A glutamate on a helix of the target, a DUF4377 domain-containing protein from Dokdonia sinensis, places a negative charge beside a stretch of isoleucines and other nonpolar side chains. The starting design, a 93-residue minibinder, meets both the charge and the hydrophobic surface. All structures and binding effects described here come from computation, and none has been measured.

Target sequence: MSFKIKYLLSSLMLIWCFSCVPDLTCKDFKTGEFYIPSLEPNVEQYIVYRELGSQTEWKNKANNGNAIYENISWIDECSYNLTFDTTRMKLNETQQIINNAGGIVVENKSINGNCMLYVARMTVKDNKDIIQEGTICKKK

Starting binder sequence: NSDLYFSDDERFHFPLSDDSPGAPLPSKSSGGLTAYLFFLPKGLPPVIVRVPDTPESEAKIERLEALLRELRKRRETITREEVRDEIRAVLDS

Modelled complex:
């Protein structure tokens, strides 16, 4: 009798311990190393190293020689504006058009564990713009 | 005077969807021309359309927005060449 009760209580405590891990908050996304998951399993699509005013991105693997350099301007605790950093890279016409339109506004939609679901917005006339949802996850 | 090309840009750091189909991002006007950046369904690079600053061209850009909304319905089968041909037809009309 006591042995079955001990296993039940132990299982309940393990469930409780997993439930006690809090989600990250927007503050946790201000700096650090992140990844933007791909749709394909086990393939990271982008790696992001973020500092308070800038970030660097690479497709698949950090420091692979194809860096994208961006400036970050925080709008509020959970929202930021990205522009391509013209002092560190030559912009193609697509990137120039995005920068000239004011860049990309990233807004928190929700946070689950170490991942933020965001909305990325690029401004067009009347502020009804190109909208993209995505996920960015913090590494340890 | 109108021009069309697909961007050679690498993918952005977060995936773009067609949530805003046909809504272009305009450039600053330069030399009497404005470039419009259209994002296409996944698997196709963005396209840049450069047109004169005229009311006729603005009407063509609106027609391109509608065209790209229709092309999204065929996103699983549409090719880059088909998109180019349909956009060029609007520009040449």
């Amino acid at each position: 009798m006591s042995f079955k009760i001990k296993y039940l209580l132990s299982s309940l405590m393990l469930i409780w311990c997993f439930s006690c891990v809090p989600d990250l908050t927007c503050k946790d996304f201000k700096t650090g190393e992140f990844y933007i998951p791909s749709l394909e399993p086990n393939v990271e699509q982008y790696i992001v190293y973020r500092e308070l005013g800038s970030q660097t991105e690479w497709k698949n693997k950090a420091n692979n020689g194809n860096a994208i350099y961006e400036n970050i301007s925080w709008i509020d605790e959970c929202s930021y504006n990205l522009t391509f950093d013209t002092t560190r890279m030559k912009l193609n016409e697509t990137q120039q058009i995005i920068n000239n339109a004011g860049g990309i506004v990233v807004e928190n939609k929700s946070i689950n564990g170490n991942c933020m679901l965001y909305v990325a917005r690029m401004t067009v006339k009347d502020n009804k713009d190109i909208i993209q949802e995505g996920t960015i996850c913090k590494k340890k | 005077n109108s021009d069309l090309y697909f961007s050679d840009d690498e993918r952005f750091h977060f995936p773009l969807s067609d949530d805003s189909p046909g809504a272009p991002l305009p450039s600053k006007s330069s030399g009497g021309l404005t470039a419009y950046l259209f994002f296409l369904p996944k698997g196709l690079p963005p396209v840049i359309v450069r047109v004169p600053d005229t009311p006729e061209s603005e009407a063509k850009i609106e027609r391109l927005e509608a065209l790209l909304r229709e092309l999204r319905k065929r996103r699983e089968t549409i090719t880059r060449e088909e998109v180019r041909d349909e956009i060029r037809a609007v520009l040449d009309s």

In the starting model, the binder's Y5 and R50 engage that glutamate, the target's E93. The binder's L25 and L37 rest on the same helix, while loop phenylalanines reach the neighboring strands. Each variant is built on the best design so far and compared with it, and its mutations carry forward only if it takes that design's place. Mutations always refer to the binder.

The first variant is F14L/I48S. F14, in a loop, lies against the target's A120, and I48, on a strand, against the target's E93 and I97. The pair is computed to be strongly unfavorable, and no reliable bound arrangement emerges. Both mutations remove nonpolar bulk and probably loosen the fit, though their shares of the loss cannot be separated.

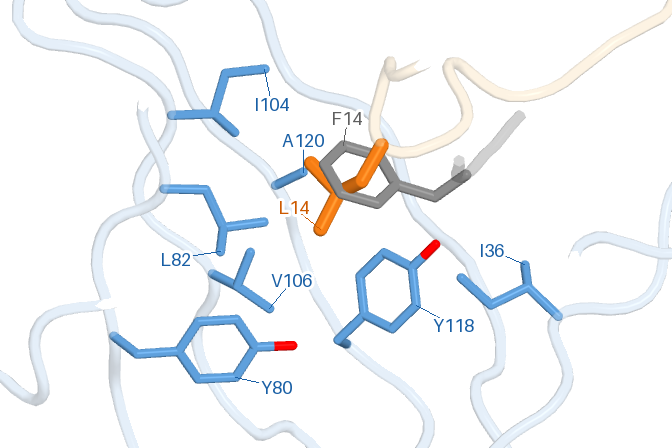
F14L near the target's I36, Y118 and A120, with the old side chain in gray, the new one in orange and target residues in blue. Here and below, any dashes link polar atoms that lie close in one sampled model; the text follows the consensus of the predictions, so the two can differ.

L16A shortens a loop leucine that only grazes the target's Q132. This is computed to be unfavorable. Alanine makes no lasting contact, but so little is lost that the contacts hardly explain the result. The leucine may help support its own loop.

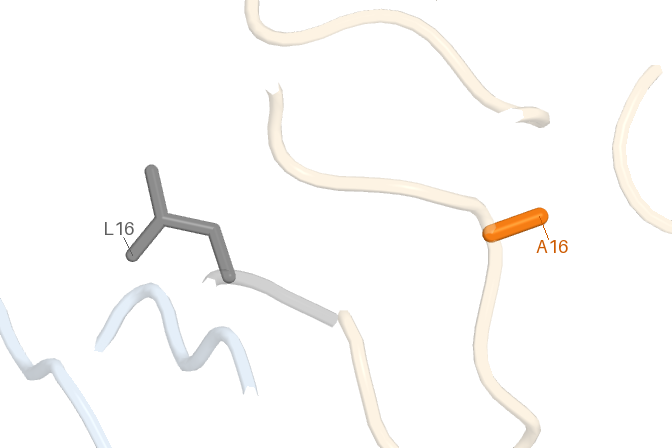
L16A, with the old binder laid onto the new pose and no target residue close enough to draw.

A35D changes a strand alanine in light contact with the target's E93 and I97. Its effect is computed to be highly unfavorable, leaving the binder's placement uncertain. Aspartate would put a negative charge between a glutamate that repels it and an isoleucine that cannot replace the water it sheds. Even a residue with little contact can be constrained by its neighbors.

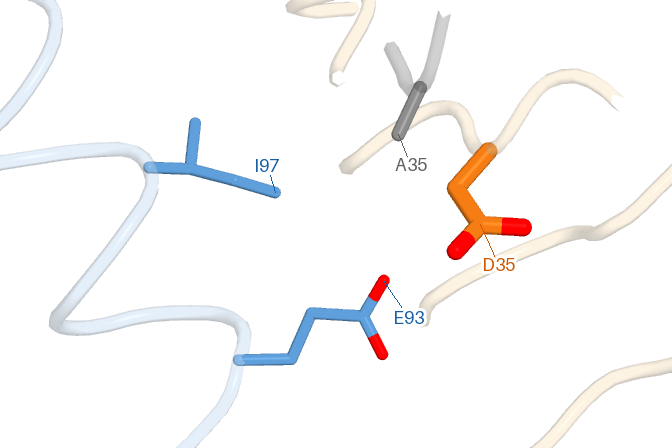
A35D beside the target's E93 and I97.

D8L/L25F combines two quite different positions. Loop residue D8 has no regular partner on the target, whereas strand residue L25 nestles among the target's I97, I98, A101, M122, V124 and I130. The variant is computed to be very unfavorable, with no dependable model of the complex. A rigid ring may be too large for the space that leucine fills, although losing the aspartate could also disturb its loop.

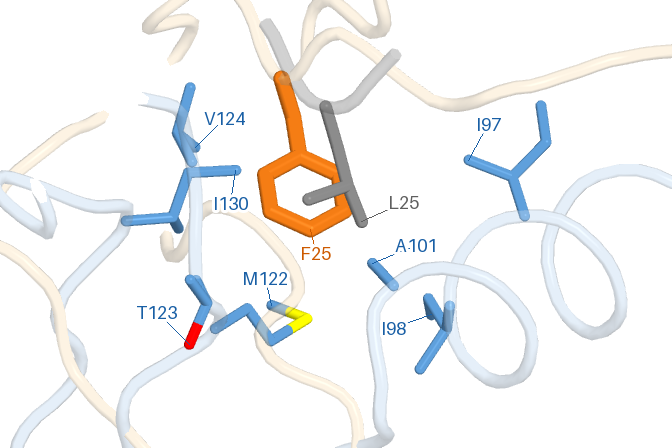
L25F, laid onto the earlier design's pose, among the target's I97, I98, A101, M122, V124 and I130.

L25G removes the side chain from that same hydrophobic cluster. On its own, the mutation is computed to be strongly unfavorable, and the binder has no convincing position on the target. Glycine presumably leaves a cavity between the target's helix and strands, and makes the binder's strand more flexible. With the previous variant, this suggests that the site needs nonpolar bulk of about leucine's size and shape.

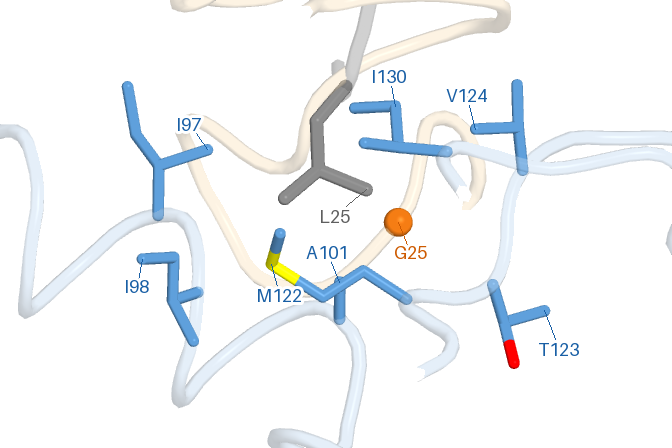
L25G, laid onto the earlier design's pose, with the target's I97, I98, A101, M122, V124 and I130.

S17R replaces a loop serine that brushes the target's I131 and Q132. The change is computed to be favorable, and the variant becomes the best design so far. Arginine lies against the target's I131, while the binder's D9 loses contact with the target's T94. The long aliphatic stem can cover an isoleucine that serine scarcely reaches, and the charged tip may suit the nearby target E133.

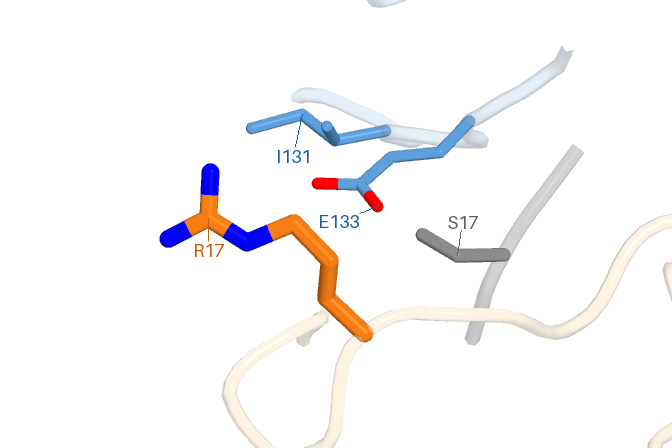
S17R by the target's I131 and E133, with the old binder laid onto the new pose.

In Y5F/S20Q, the strand tyrosine hydrogen-bonds to the target's E93, and the loop serine lightly touches the target's D129, I130 and I131. Together the mutations are computed to be heavily unfavorable. F5 has no steady contact, and Q20 only skims the target's D129 and I131. Gains elsewhere, with the binder's F14 and L25 against the target's M122 and I48 against its I97, do not compensate. Loss of the hydroxyl that serves E93 is a plausible cause, but the glutamine may contribute.

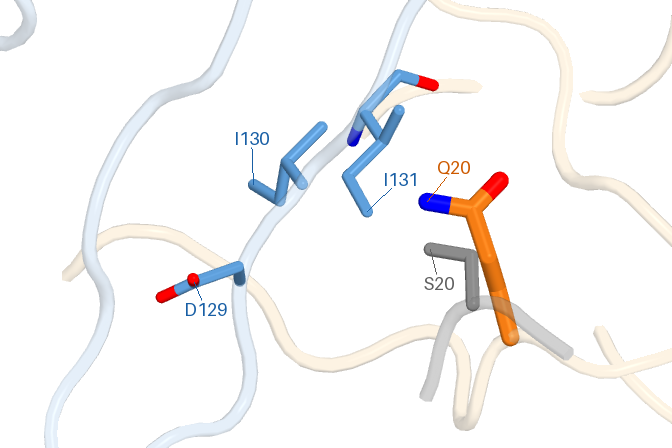
S20Q next to the target's D129, I130 and I131.

F39H alters a loop phenylalanine resting on the target's M122 and I130. Here the effect is computed to be strongly unfavorable, and no trustworthy complex results. Histidine retains a flat ring, but a smaller one whose nitrogens need hydrogen-bond partners. Methionine and isoleucine offer little of that kind, so the position probably depends on being hydrophobic.

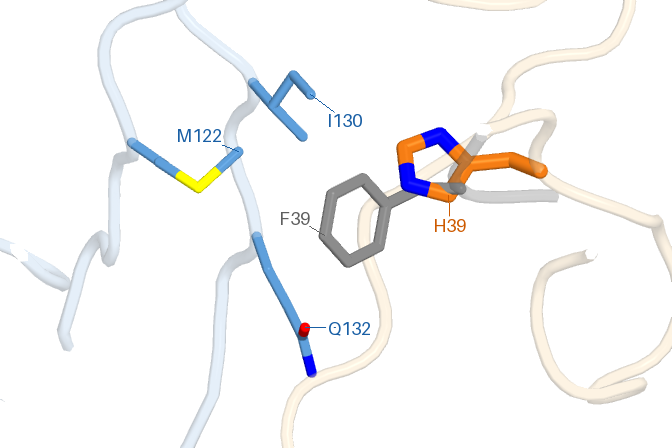
F39H with the target's M122, I130 and Q132.

F12Y/P26S changes a loop phenylalanine that, in the best design so far, contacts the target's I104, and a strand proline that grazes the target's I97. The combination is computed to be favorable, and both mutations join S17R in the best design so far. Y12 lies against the target's F84, I98 and I104 and forms a hydrogen bond involving backbone with the target's Q132. S26 still only brushes I97.

Other binder residues gain too: R17 makes a backbone-to-backbone hydrogen bond with the target's I131, L25 contacts the target's M122, and S27 hydrogen-bonds to the target's N100. Tyrosine keeps the aromatic ring while adding a polar group, and removing proline may let the strand settle. Either could underlie the gain.

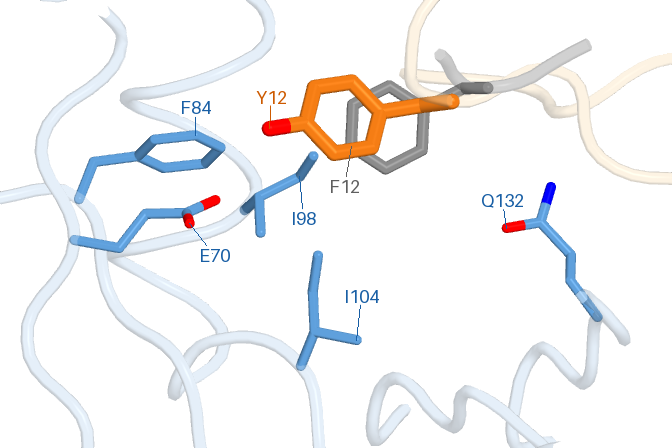
F12Y among the target's E70, F84, I98, I104 and Q132.

K28P puts proline in place of a strand lysine with no steady target contact. It is computed to be unfavorable. Proline does reach the target's N100, but the binder loses the Y12 hydrogen bond to the target's Q132, along with the contacts of F14 with the target's I36 and of S27 with the target's I97. Proline restricts the backbone and lacks an amide hydrogen, so it may distort the strand and shift the binder.

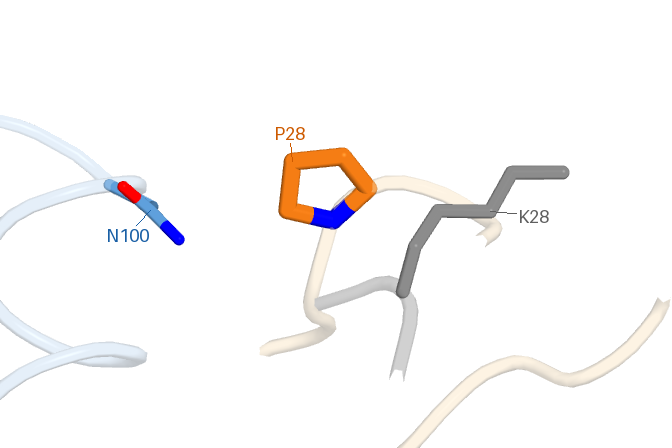
K28P beside the target's N100.

A23L/E86A involves a loop alanine against the target's K128 and a helix glutamate that makes no regular contact. This pair is computed to be unfavorable. Leucine touches the target's V124 as well as K128, and A86 gains no partner. Meanwhile the binder's Y12 loses the target's I98, and F14 loses the target's I36. The larger loop residue may nudge the binder away from those contacts, though this variant cannot exclude an effect of E86A.

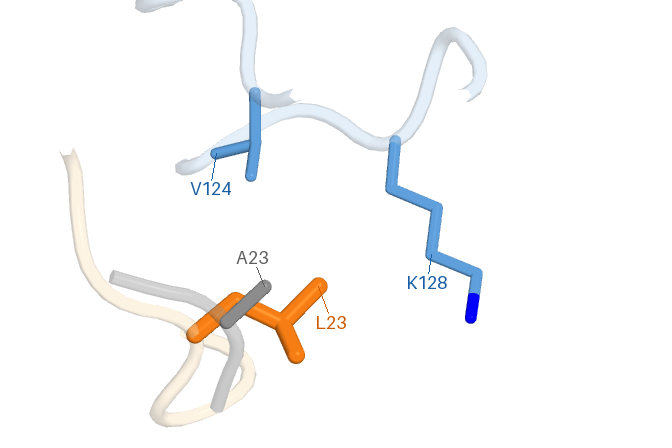
A23L with the target's V124 and K128.

K28P/A35S revisits the lysine without a target partner and the alanine that skirts the target's E93 and I97. The result is computed to be unfavorable. P28 again meets the target's N100, S35 hydrogen-bonds to E93, and the binder's D9 regains the target's T94. However, the binder's S20 loses its hydrogen bond to the target's I131 backbone, and S27 loses both I97 and N100. A neutral hydroxyl appears easier to accommodate near E93 than aspartate, but it does not rescue the proline variant.

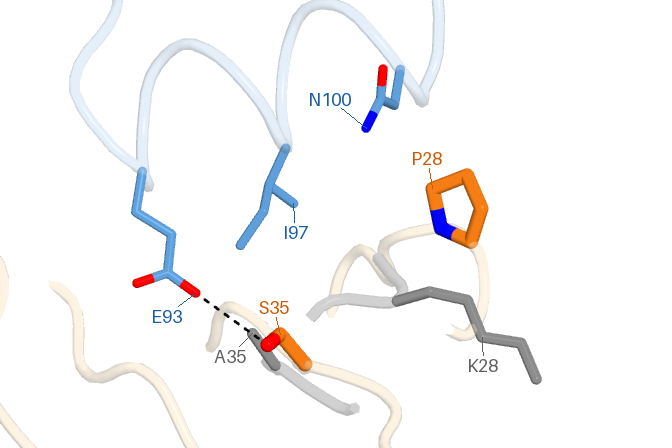
A35S and K28P with the target's E93, I97 and N100.

L4I/E10P changes a strand leucine with no steady target contact and a loop glutamate that forms a salt bridge with the target's K59. The two together are computed to be unfavorable. I4 finds no partner, and P10 touches K59 without any charge to offer it. The lost salt bridge is a reasonable explanation, although a stiffer loop or altered packing within the binder may also matter.

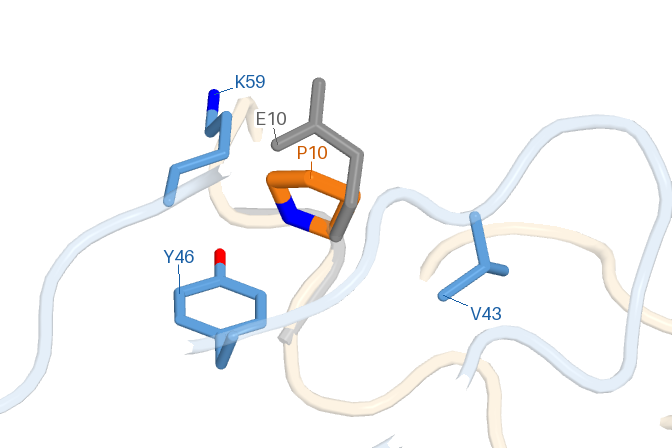
E10P near the target's V43, Y46 and K59.

F14Q/L37K acts on two hydrophobic residues. F14 now rests on the target's I36 and Q132 and shares a backbone hydrogen bond with the latter, while strand residue L37 covers the target's T94, I97 and I98. The variant is computed to be severely unfavorable, without a credible binding mode. Both mutations bring polar groups to largely nonpolar surfaces, and either might be enough to disrupt the interface.

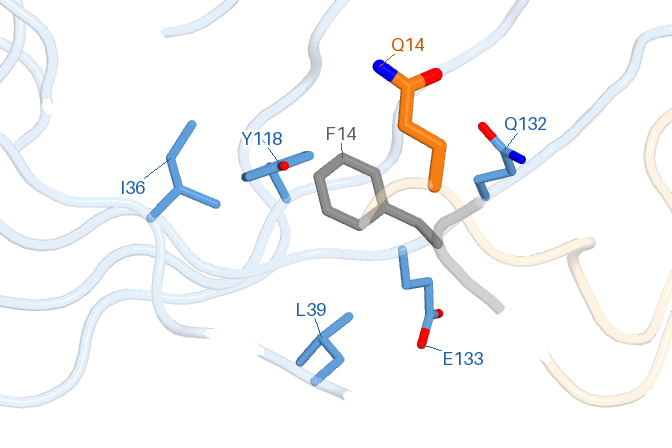
F14Q, laid onto the earlier design's pose, near the target's I36, Y118 and Q132.

A23L next appears alone, replacing the alanine that sits against the target's K128. The single mutation is computed to be unfavorable. Leucine again adds the target's V124, but the binder's F14 loses its backbone hydrogen bond with the target's Q132, and the binder's E10 comes close to the like-charged target E44. E86A is therefore not needed for a loss, and extra bulk at position 23 seems to cost more elsewhere than it gains locally.

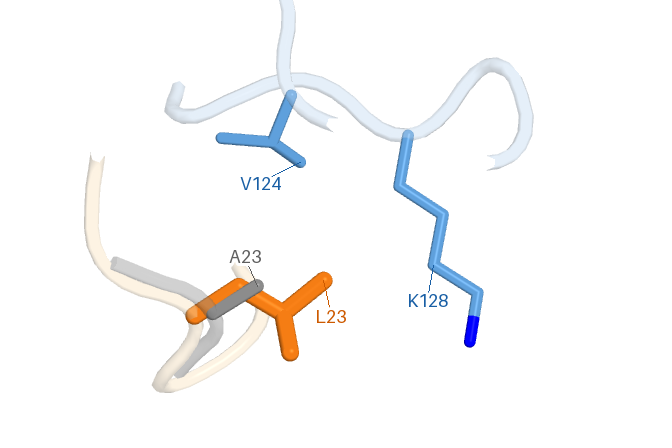
A23L on its own, beside the target's V124 and K128.

Y5F/Y12L replaces two tyrosines. Y5 hydrogen-bonds to the target's E93, and Y12 contacts the target's F84, I98, I104 and Q132. The effect is computed to be strongly unfavorable. F5 again has no lasting contact and L12 retains only I98, although the binder's R11 gains a backbone hydrogen bond with the target's Y46. Leucine probably cannot span the surface that the ring covers. Both variants containing Y5F fare very poorly, which casts suspicion on it without isolating it.

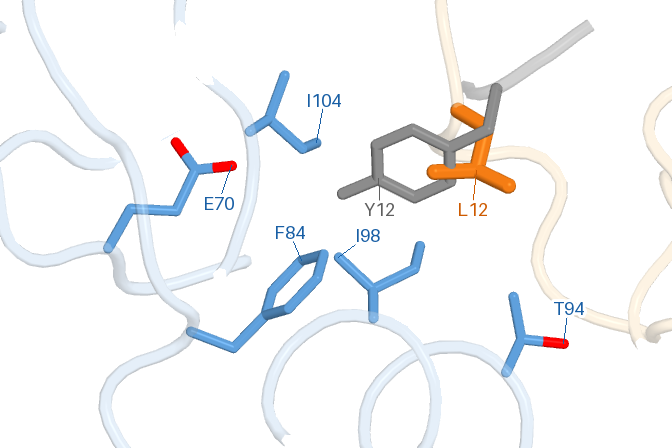
Y12L with the target's F84, T94, I98 and I104.

L37K by itself swaps the leucine over the target's T94, I97 and I98 for lysine. This is computed to be highly unfavorable, and the bound position cannot be modelled with confidence. Burying a charge against the helix's isoleucines is the likely penalty. L37K is thus sufficient for a large loss, so the earlier pairing says little about F14Q.

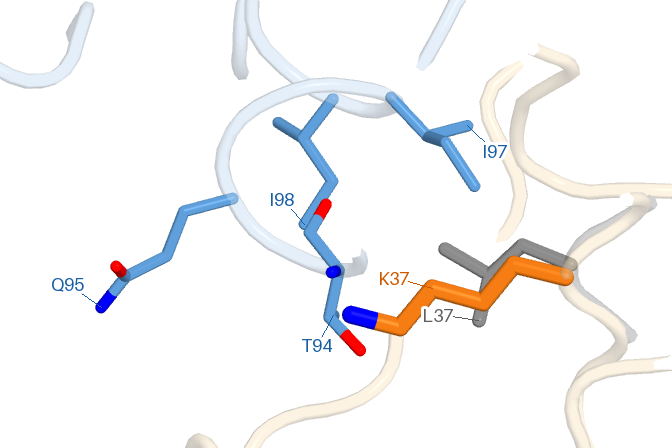
L37K, laid onto the earlier design's pose, against the target's T94, Q95, I97 and I98.

Y5R/R11F changes the tyrosine bonded to the target's E93 and a loop arginine that lies on the target's Y46 and E57, forming a salt bridge with E57. The variant is computed to be unfavorable. R5 forms a salt bridge with E93, and F11 contacts the target's E57, E70, F84 and I104. The binder's D9, H13 and A23 gain the target's T94, I36 and V124 respectively, but Y12 loses the target's I98. Exchanging a charge pair for a nonpolar ring near two glutamates may outweigh the gains, though neither mutation is tested alone.

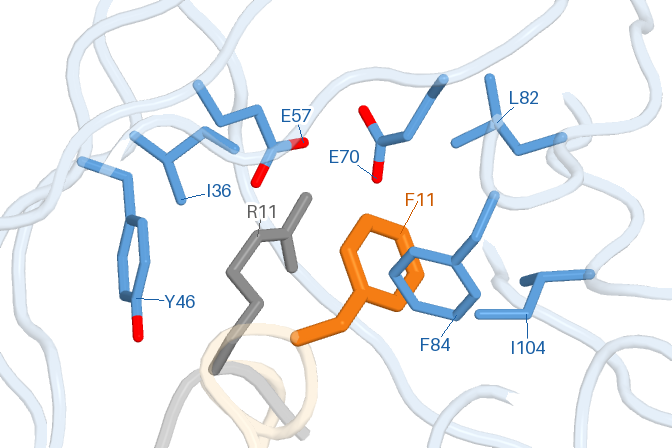
R11F among the target's Y46, E57, E70, F84 and I104.

The best design overall carries F12Y/S17R/P26S. It is computed to be much more favorable than the start, with a confidently predicted interface in which R17 also forms a salt bridge with the target's E133.

Final binder sequence: NSDLYFSDDERYHFPLRDDSPGAPLSSKSSGGLTAYLFFLPKGLPPVIVRVPDTPESEAKIERLEALLRELRKRRETITREEVRDEIRAVLDS

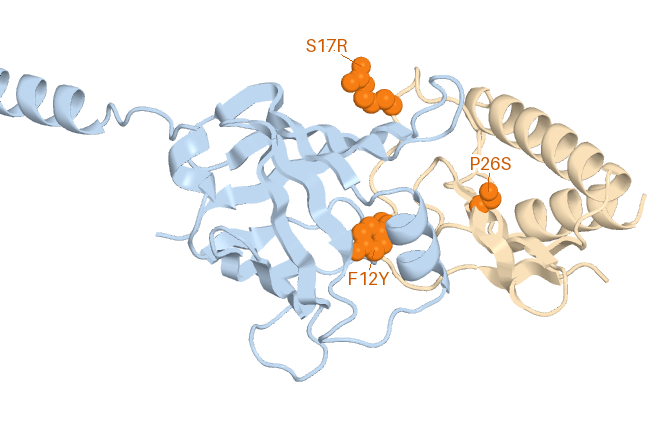
The final complex, with the target in pale blue, the binder in pale orange and side chains that differ from the start as orange spheres.

The predictions favor a hydrophobic center, with binder leucines at 25 and 37 over the target's I97 and I98, and phenylalanine at 39 on the target's M122 and I130. The best design also keeps aromatic rings at 12 and 14, facing the target's F84 and I104 and its I36 and Q132 respectively, though these positions are only tested in pairs of mutations.

Around that center, the predictions favor long or polar side chains matched to their neighbors. The clearest case is arginine at binder position 17, along the target's I131 and beside its E133. The favored design also meets the target's E93 with Y5 and R50, its K59 with E10 and its E57 with R11, and it retains leucine at 16 and small residues at 23 and 35. The predictions argue against emptying position 25, putting polar or charged groups at 37 or 39, placing an acid at 35 next to the target's E93, and introducing proline at 28 or leucine at 23, where a new local contact comes with losses elsewhere.